Substitutions in a minibinder against a DSBA-like thioredoxin domain

The target was a DSBA-like thioredoxin domain-containing protein, or possibly one domain of such a protein.

Target sequence: MKPSGRFYYDLVSPFCYFFIKTRAPLEKKMDLLPVPILLGGLFRVQGIKGPAEIDVKRDYTYAACVWKSKQRNVPFQFPKRHPFSSISPQRLLLQQNADWAMVDRAFDFVWAQGNDPEVQWEDFCEALHLPRSTPKPADKTVKEALIQNTSDAAARNVFGVPSVELNNRVFWGNDHVEWLMEYIDNPDMFRDPAYLKLLETENPLVKPSKL

The binder began as a helical miniprotein of 71 residues.

Starting sequence: SLEEQLEELAEAMGNRNFAKSLYEFFKEIDIELGKEFLKEVKGKGLTPSEVFLKLAQFVKEKDPEAYDEFF

Predicted complex (target, then binder):
Amino acid sequence: MKPSGRFYYDLVSPFCYFFIKTRAPLEKKMDLLPVPILLGGLFRVQGIKGPAEIDVKRDYTYAACVWKSKQRNVPFQFPKRHPFSSISPQRLLLQQNADWAMVDRAFDFVWAQGNDPEVQWEDFCEALHLPRSTPKPADKTVKEALIQNTSDAAARNVFGVPSVELNNRVFWGNDHVEWLMEYIDNPDMFRDPAYLKLLETENPLVKPSKL
Amino acid sequence: SLEEQLEELAEAMGNRNFAKSLYEFFKEIDIELGKEFLKEVKGKGLTPSEVFLKLAQFVKEKDPEAYDEFF
Repeated sequence: MKPSGRFYYDLVSPFCYFFIKTRAPLEKKMDLLPVPILLGGLFRVQGIKGPAEIDVKRDYTYAACVWKSKQRNVPFQFPKRHPFSSISPQRLLLQQNADWAMVDRAFDFVWAQGNDPEVQWEDFCEALHLPRSTPKPADKTVKEALIQNTSDAAARNVFGVPSVELNNRVFWGNDHVEWLMEYIDNPDMFRDPAYLKLLETENPLVKPSKL
Repeated sequence: SLEEQLEELAEAMGNRNFAKSLYEFFKEIDIELGKEFLKEVKGKGLTPSEVFLKLAQFVKEKDPEAYDEFF
């Protein structure tokens, strides 16, 4: 019986794209429920800046994405602007209860073809197999649901995307899929004293700061 | 000041980075709204994710354009 977990994603993240395009080995071991959230919301909850807000980090991250695309042999193009606003696109994916096929189309539109879904909205809708005239979601319930998804993810200790949550454990990024697959095969992994001992490690940097 | 009030909230919640994030957010849109928001959440024992929900709801009511821009 395959376990089922949540896959948290934001269309603004190229690392979500890389995860999505190479997810087949993980899908042999578990079912993944795609859950749209706002990466900017996670950053706000944690009080951190995204890499695009620091020029040298932005440059490094983008170069690493180009390298990763070649390593994984996937089509890859940055949109003209990054970060683009993913709020309306994520609201649409939530509104549509997007399955993996729709999620794949959305990420291909942005990251395989280098498009900005906020500005190229009609083309984005068409790529999702929706009418070009589909409006940006204005429904109060949809807007609130996306915020609720983001808050719930943060409460479950999701701090970035891509992330997989299984059994109240979070595995973040592309580099830890093998760790997740090992955890699936050994659910008692975290009872190892090496992991338990981490609770004893003090963080001396946790204290009030002046803004 | 708003910064000092948000630091008090962060101290009560044990999350200094969150207070800094709230300060930067309200500095960008409207510091006076930040003072109103603090009044709504101060002293209620809310977690950072709960404050985030309240923040989104507050901004939706007070500045719908900012809500659609940031949430």

The site was mostly helical. It included the target's G41, R44 and V45 with the adjoining loop residue G47, a stretch from K140 to A155, and I87 and R91. The binder faced it chiefly with helices 2, 4 and 5. Each mutant was made from the best design so far, called the working design, and compared with it. All structures and outcomes here were computed rather than measured, so any effect on binding, however plausible, is only a prediction.

Mutant 1. The substitution N17->A shortened a residue in binder helix 2 that lay against the target's G47. The mutant ranked about the same, and the working design was unchanged. Alanine still met G47, suggesting that this contact had little need of the asparagine amide.

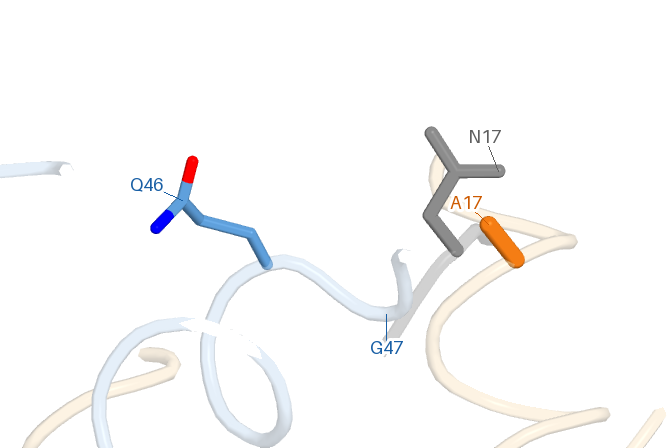
N17->A beside the target's Q46 and G47, with the old side chain in gray, the new one in orange and target residues in blue. Throughout, dashed lines are the polar contacts of just the one model drawn; some don't hold up in repeat predictions, and the text doesn't count them.

Mutant 2. F25->Y added a hydroxyl to a helix 2 ring that rested on the target's R44. This ranked worse and was set aside. No reliable binding geometry emerged, so contacts could not explain the loss. The hydroxyl may have lacked room or a hydrogen-bond partner.

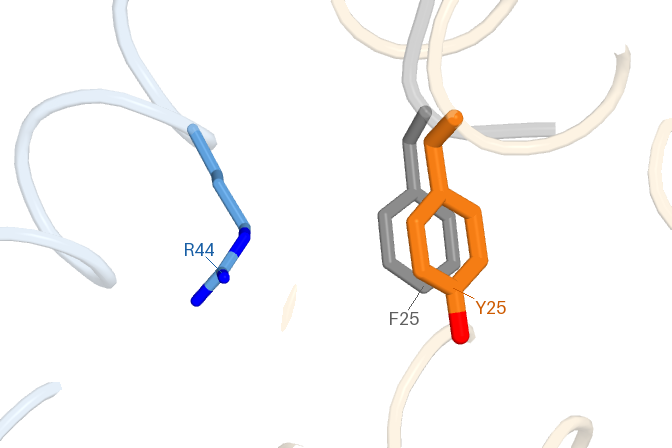
F25->Y with the target's R44.

Mutant 3. In helix 5, Y67->F removed the hydroxyl from a ring that touched the target's K143. The mutant ranked better and became the working design. F67 kept K143 and also reached I147, while the binder's F71 gained contact with R44. A wholly nonpolar ring probably suited the surface formed by isoleucine and the hydrocarbon stem of lysine.

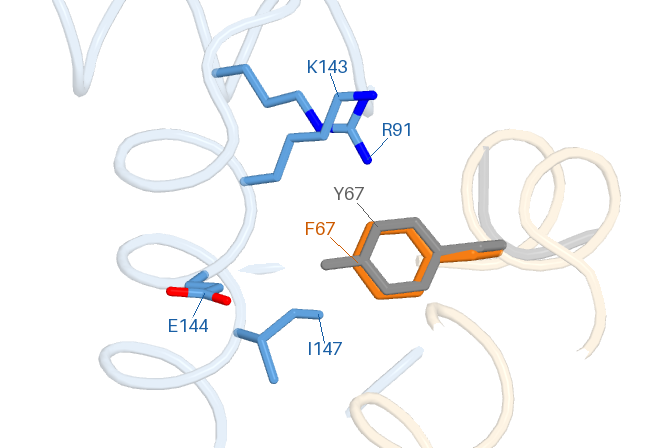
Y67->F with the target's R91, K143, E144 and I147.

Mutant 4. A12->V enlarged a helix 1 residue whose backbone was hydrogen-bonded to the backbone of the target's terminal K210 and L211. The ranking hardly moved, and alanine stayed. Valine only grazed those residues, which suggested that the hydrogen bonds to the target's tail contributed little.

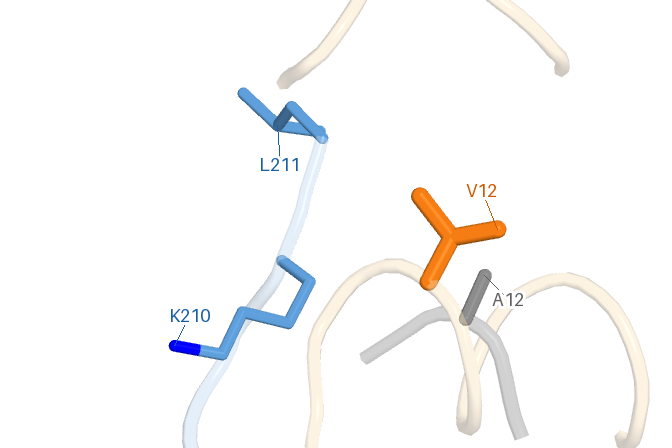
A12->V near the target's K210 and L211.

Mutant 5. A56->D put a carboxylate in helix 4, where a methyl group had met the target's I147. It ranked far worse and was discarded. The complex could not be modelled with confidence. Aspartate would have had to shed water beside a hydrocarbon side chain that offered no compensating bond, a likely source of the penalty.

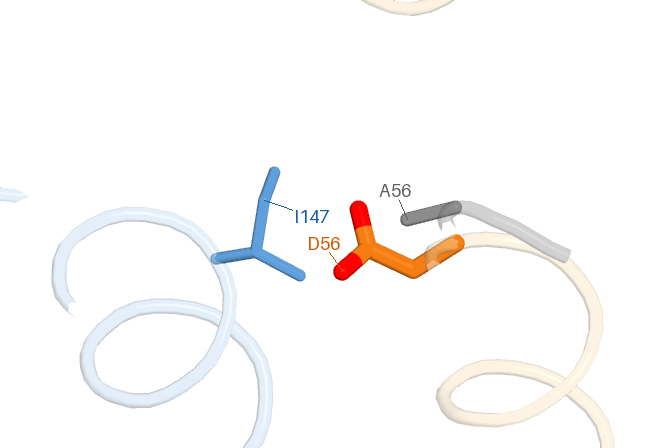
A56->D, laid onto the earlier design's pose, with the target's I147.

Mutant 6. A12->E and F52->E were made together. A12 had backbone bonds to the target's tail, while F52, in helix 4, nestled among the target's G41, R44, V45, I147, T150 and S151. The pair ranked far worse, and neither was kept. The binder's placement became uncertain. Exchanging a well-enclosed aromatic ring for a charge seemed the likelier cause, although the two effects were not separated.

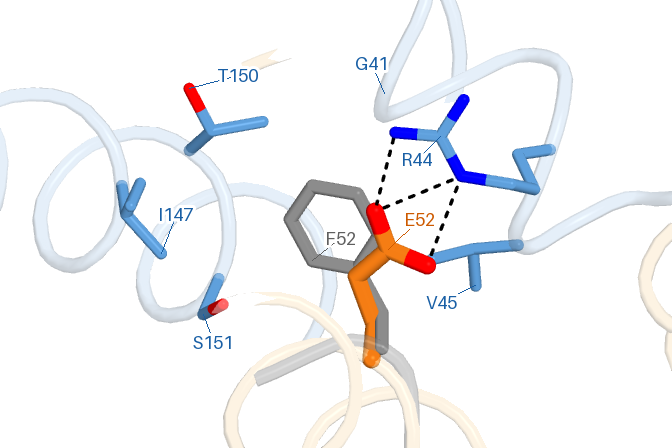
F52->E among the target's G41, R44, V45, I147, T150 and S151.

Mutant 7. L9->V shortened a helix 1 residue with no lasting target contact, and F52->K replaced the ring lodged between the target's V45 and I147. The result ranked far worse, leaving the working design as it was. There was no dependable model of the complex. Lysine probably filled the ring's place poorly and brought a positive charge near R44, but L9->V might also have disturbed the binder's fold.

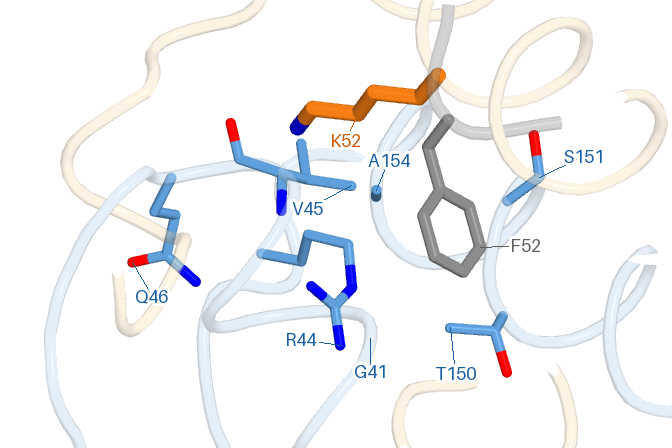
F52->K, laid onto the earlier design's pose, with the target's G41, R44, V45, Q46, T150, S151 and A154.

Mutant 8. The binder's last residue, which touched the target's R44 and I147, was changed by F71->S. This mutant ranked far worse and was dropped. Its position on the target was left unresolved. Serine was presumably too small and polar to cover the surface beneath the ring, showing how much a terminal residue could matter.

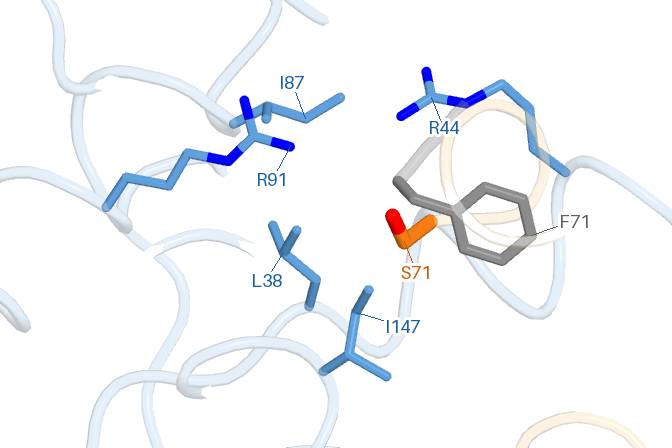
F71->S with the target's L38, R44, I87, R91 and I147.

Mutant 9. L55->R introduced a long, charged side chain in helix 4, where leucine had only brushed the target's R44. The design ranked far worse, so leucine remained. No trustworthy arrangement was found. Crowding and repulsion between the two arginines were plausible reasons, since even a marginal contact can leave little room for a larger residue.

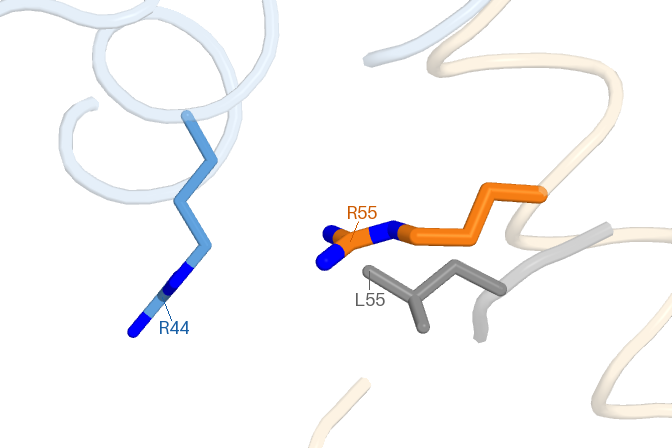
L55->R beside the target's R44.

Mutant 10. A12->P altered the helix 1 residue bonded to the target's tail, and F71->Y added a hydroxyl to the ring touching R44 and I147. Together they ranked far worse and were not retained. The model gave no firm placement, and either substitution could have been responsible. Proline lacks a backbone NH and tends to break helices, while the tyrosine hydroxyl might have been costly to bury.

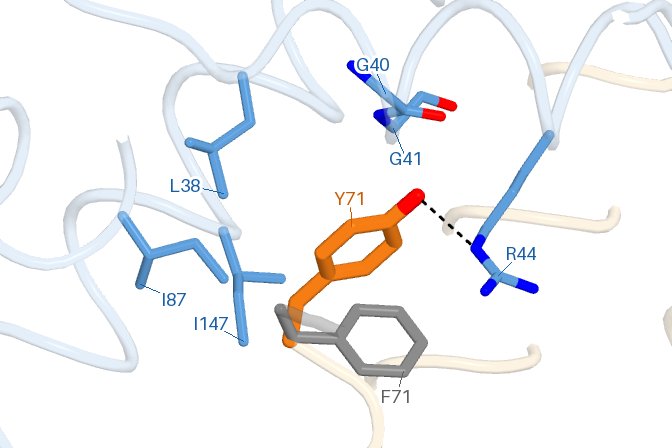
F71->Y with the target's L38, G40, G41, R44, I87 and I147.

Mutant 11. M13->L changed a helix 1 residue that leaned on the target's L211 and made a backbone hydrogen bond to S209. It ranked level with the working design, which kept methionine. Leucine had no persistent target contact, and the binder also lost the A12 bond to L211 and the F71 contact with R44. Once more, the target's tail appeared dispensable.

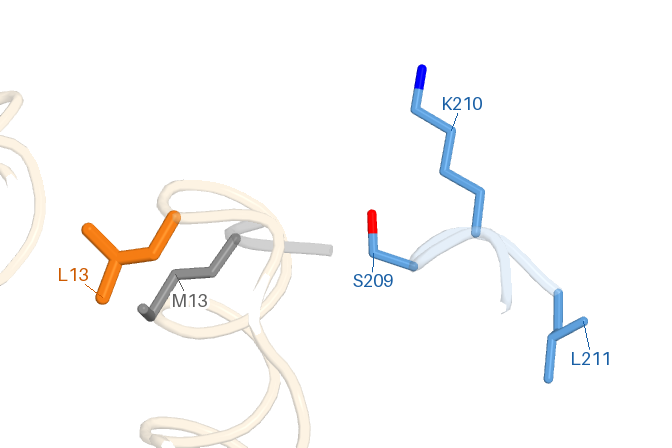
M13->L near the target's S209, K210 and L211.

Mutant 12. K60->L removed a charge from helix 4. The lysine had formed a salt bridge with the target's E144 but also lay close to the like-charged K140. The mutant ranked far better and became the working design. Leucine rested against both K140 and E144, and the binder's L53 gained Q148, while the contacts of A12 with L211 and F71 with R44 lapsed. Relief of repulsion, together with nonpolar contact along the stems of the charged residues, probably outweighed the lost salt bridge.

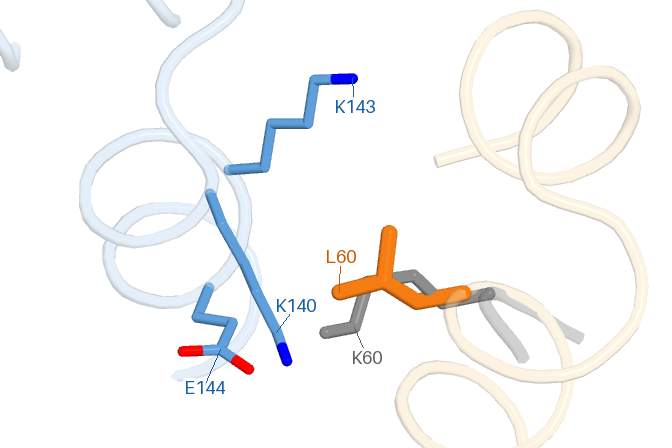
K60->L with the target's K140, K143 and E144.

Mutant 13. N17->A, at the contact with the target's G47, was tried in the design that now carried F67 and L60. The ranking was essentially unchanged, and the substitution was not adopted. Alanine held on to G47, and the binder's F71 regained R44. That contact evidently could come and go with little consequence.

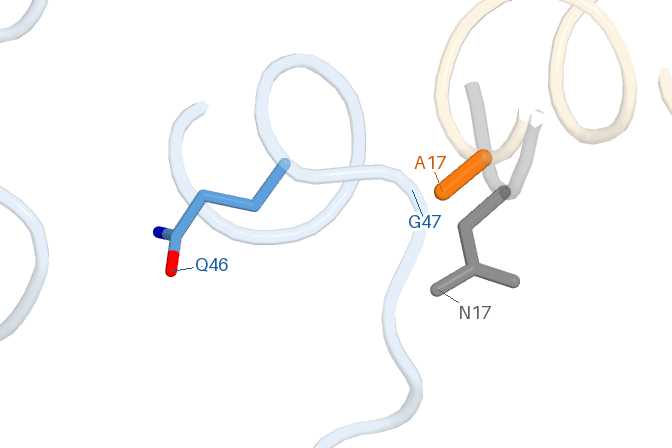
N17->A beside the target's Q46 and G47.

Mutant 14. N17->A was combined with L55->A, trimming both the residue on the target's G47 and the one that skimmed R44. This pair ranked better, and both were carried forward. A17 still touched G47, whereas A55 made no regular target contact. Elsewhere, the binder's S21 hydrogen-bonded to the backbone of R44, the F70 backbone bonded to the same arginine, and L53 reached I147. F18 lost R44, and F52 lost I147 and S151. Because N17->A alone had been neutral in the same design, the gain pointed to L55->A, by itself or in combination. Less bulk may have let R44 settle against the binder, consistent with the poor result for arginine at position 55.

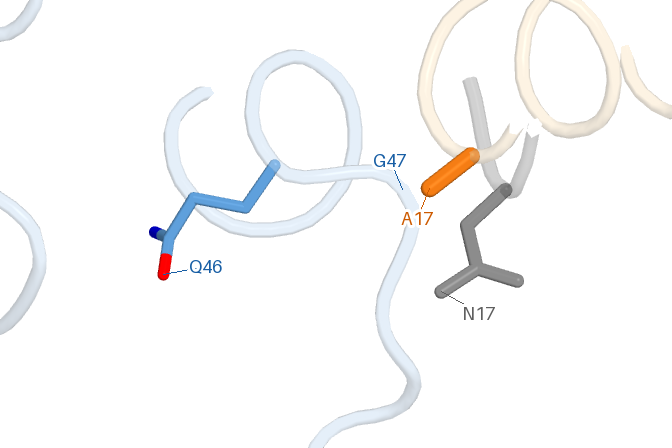
N17->A with the target's Q46 and G47.

Mutant 15. F52->T put a small, polar, branched residue in place of the ring, which now contacted the target's G41, R44, V45 and T150. The mutant ranked far worse, and phenylalanine stayed. The binder shifted, with T52 touching L42, V45 and Q46 and hydrogen-bonding to Q46. Helix 2 gained other contacts, but the bonds from the binder's S21 to R44 and S49 to S151 were lost. This single substitution isolated the importance of F52, whose ring probably fixed the binder's position. It also agreed with the earlier results for glutamate and lysine there.

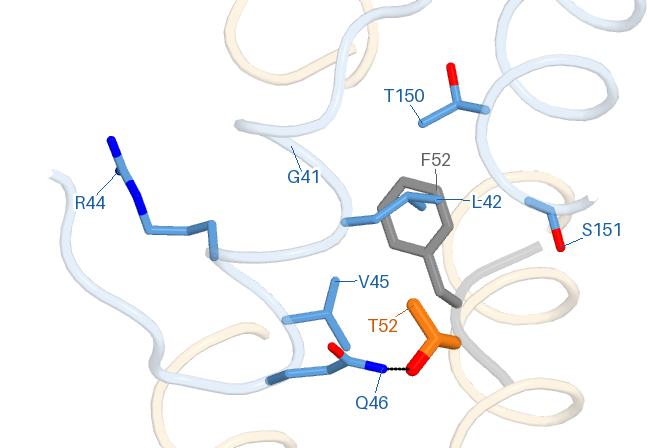
F52->T among the target's G41, L42, R44, V45, Q46, T150 and S151.

Mutant 16. L6->A in helix 1 was paired with K39->E in helix 3, and neither original residue had a sustained target contact. The combination ranked better and became the working design. The new residues also stayed clear of the target, so contacts did not explain the gain. Altered packing within the binder or a more negative charge facing a site rich in lysine and arginine might have helped, but neither substitution could be credited alone.

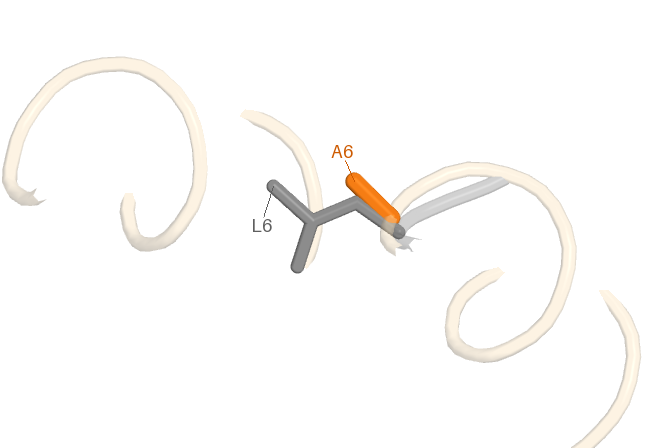
L6->A, with no target residue close enough to be drawn.

Mutant 17. Q5->L made a helix 1 position nonpolar, where glutamine had formed no stable contact with the target. It ranked worse and was not kept. Leucine made no such contact either, yet the interface rearranged. The binder's N15 bonded to the backbones of R44 and V45, F18 moved from V45 to R44, S21 lost its bond to R44, and L53 left I147. The effect was presumably indirect, and its origin was unclear.

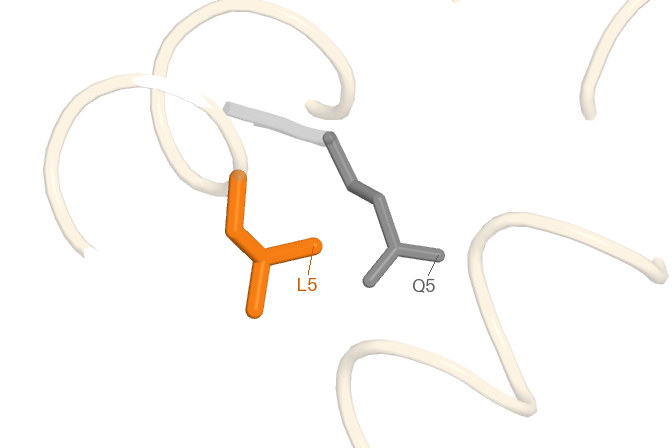
Q5->L, with the old binder laid onto the new pose and no target residue close enough to be drawn.

Mutant 18. A17->T changed the residue on the target's G47, and D68->Y replaced a helix 5 aspartate that formed salt bridges with R91 and K143. The double mutant ranked far worse and was rejected. T17 lay only loosely against V45, Q46 and G47, and Y68 met I87 with no salt bridges. Helix 2 gained contacts with R44, but S49 lost A154, F52 lost R44 and L60 lost K140. Removing the acid from between two positive residues was the likelier cause, though threonine could have contributed.

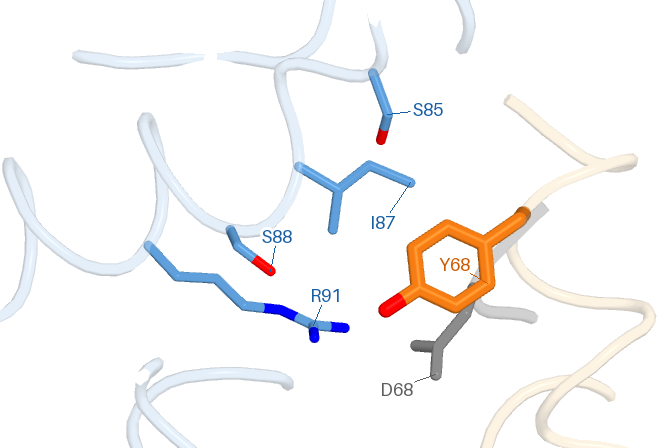
D68->Y, with the old binder laid onto the new pose, beside the target's S85, I87, S88 and R91.

The best design overall was mutant 16, which carried L6->A, N17->A, K39->E, L55->A, K60->L and Y67->F. It ranked far better than the starting design, and its interface was predicted with confidence.

Final sequence: SLEEQAEELAEAMGNRAFAKSLYEFFKEIDIELGKEFLEEVKGKGLTPSEVFLKAAQFVLEKDPEAFDEFF

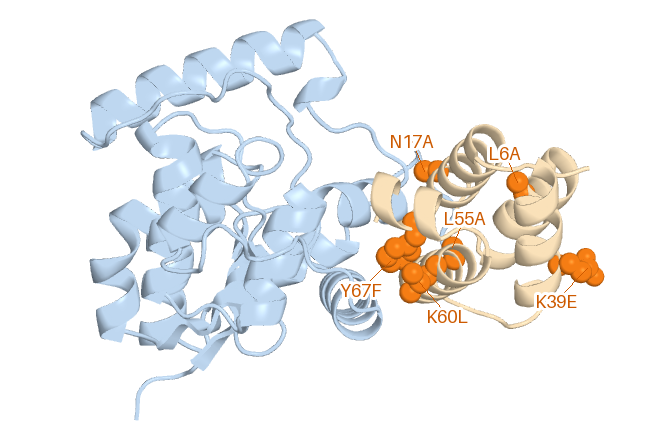
The final complex, with the target in pale blue, the binder in pale orange and the side chains that differ from the start as orange spheres.

For this target, the predictions favored a nonpolar center with polar bonds around it. The binder's F52 supplied a large ring against the target's G41, R44, V45 and T150, while L53, a small A56, F67 and F71 covered I147. At position 60, leucine was preferred to lysine beside K140 and E144. The favored design also kept the acidic D68 facing R91 and K143, hydrogen bonds from S21 and F70 to R44, and a backbone bond from S49 to S151. Position 55 did best with alanine, tested alongside A17, and contacts with the target's tail seemed to matter little. The predictions argued against a charge at binder position 56, arginine at 55, small polar residues at 52 or 71, and ring hydroxyls at 25 or 67. Less certainly, because they came from paired substitutions, they also disfavored a charge at 52 and loss of the acid at 68.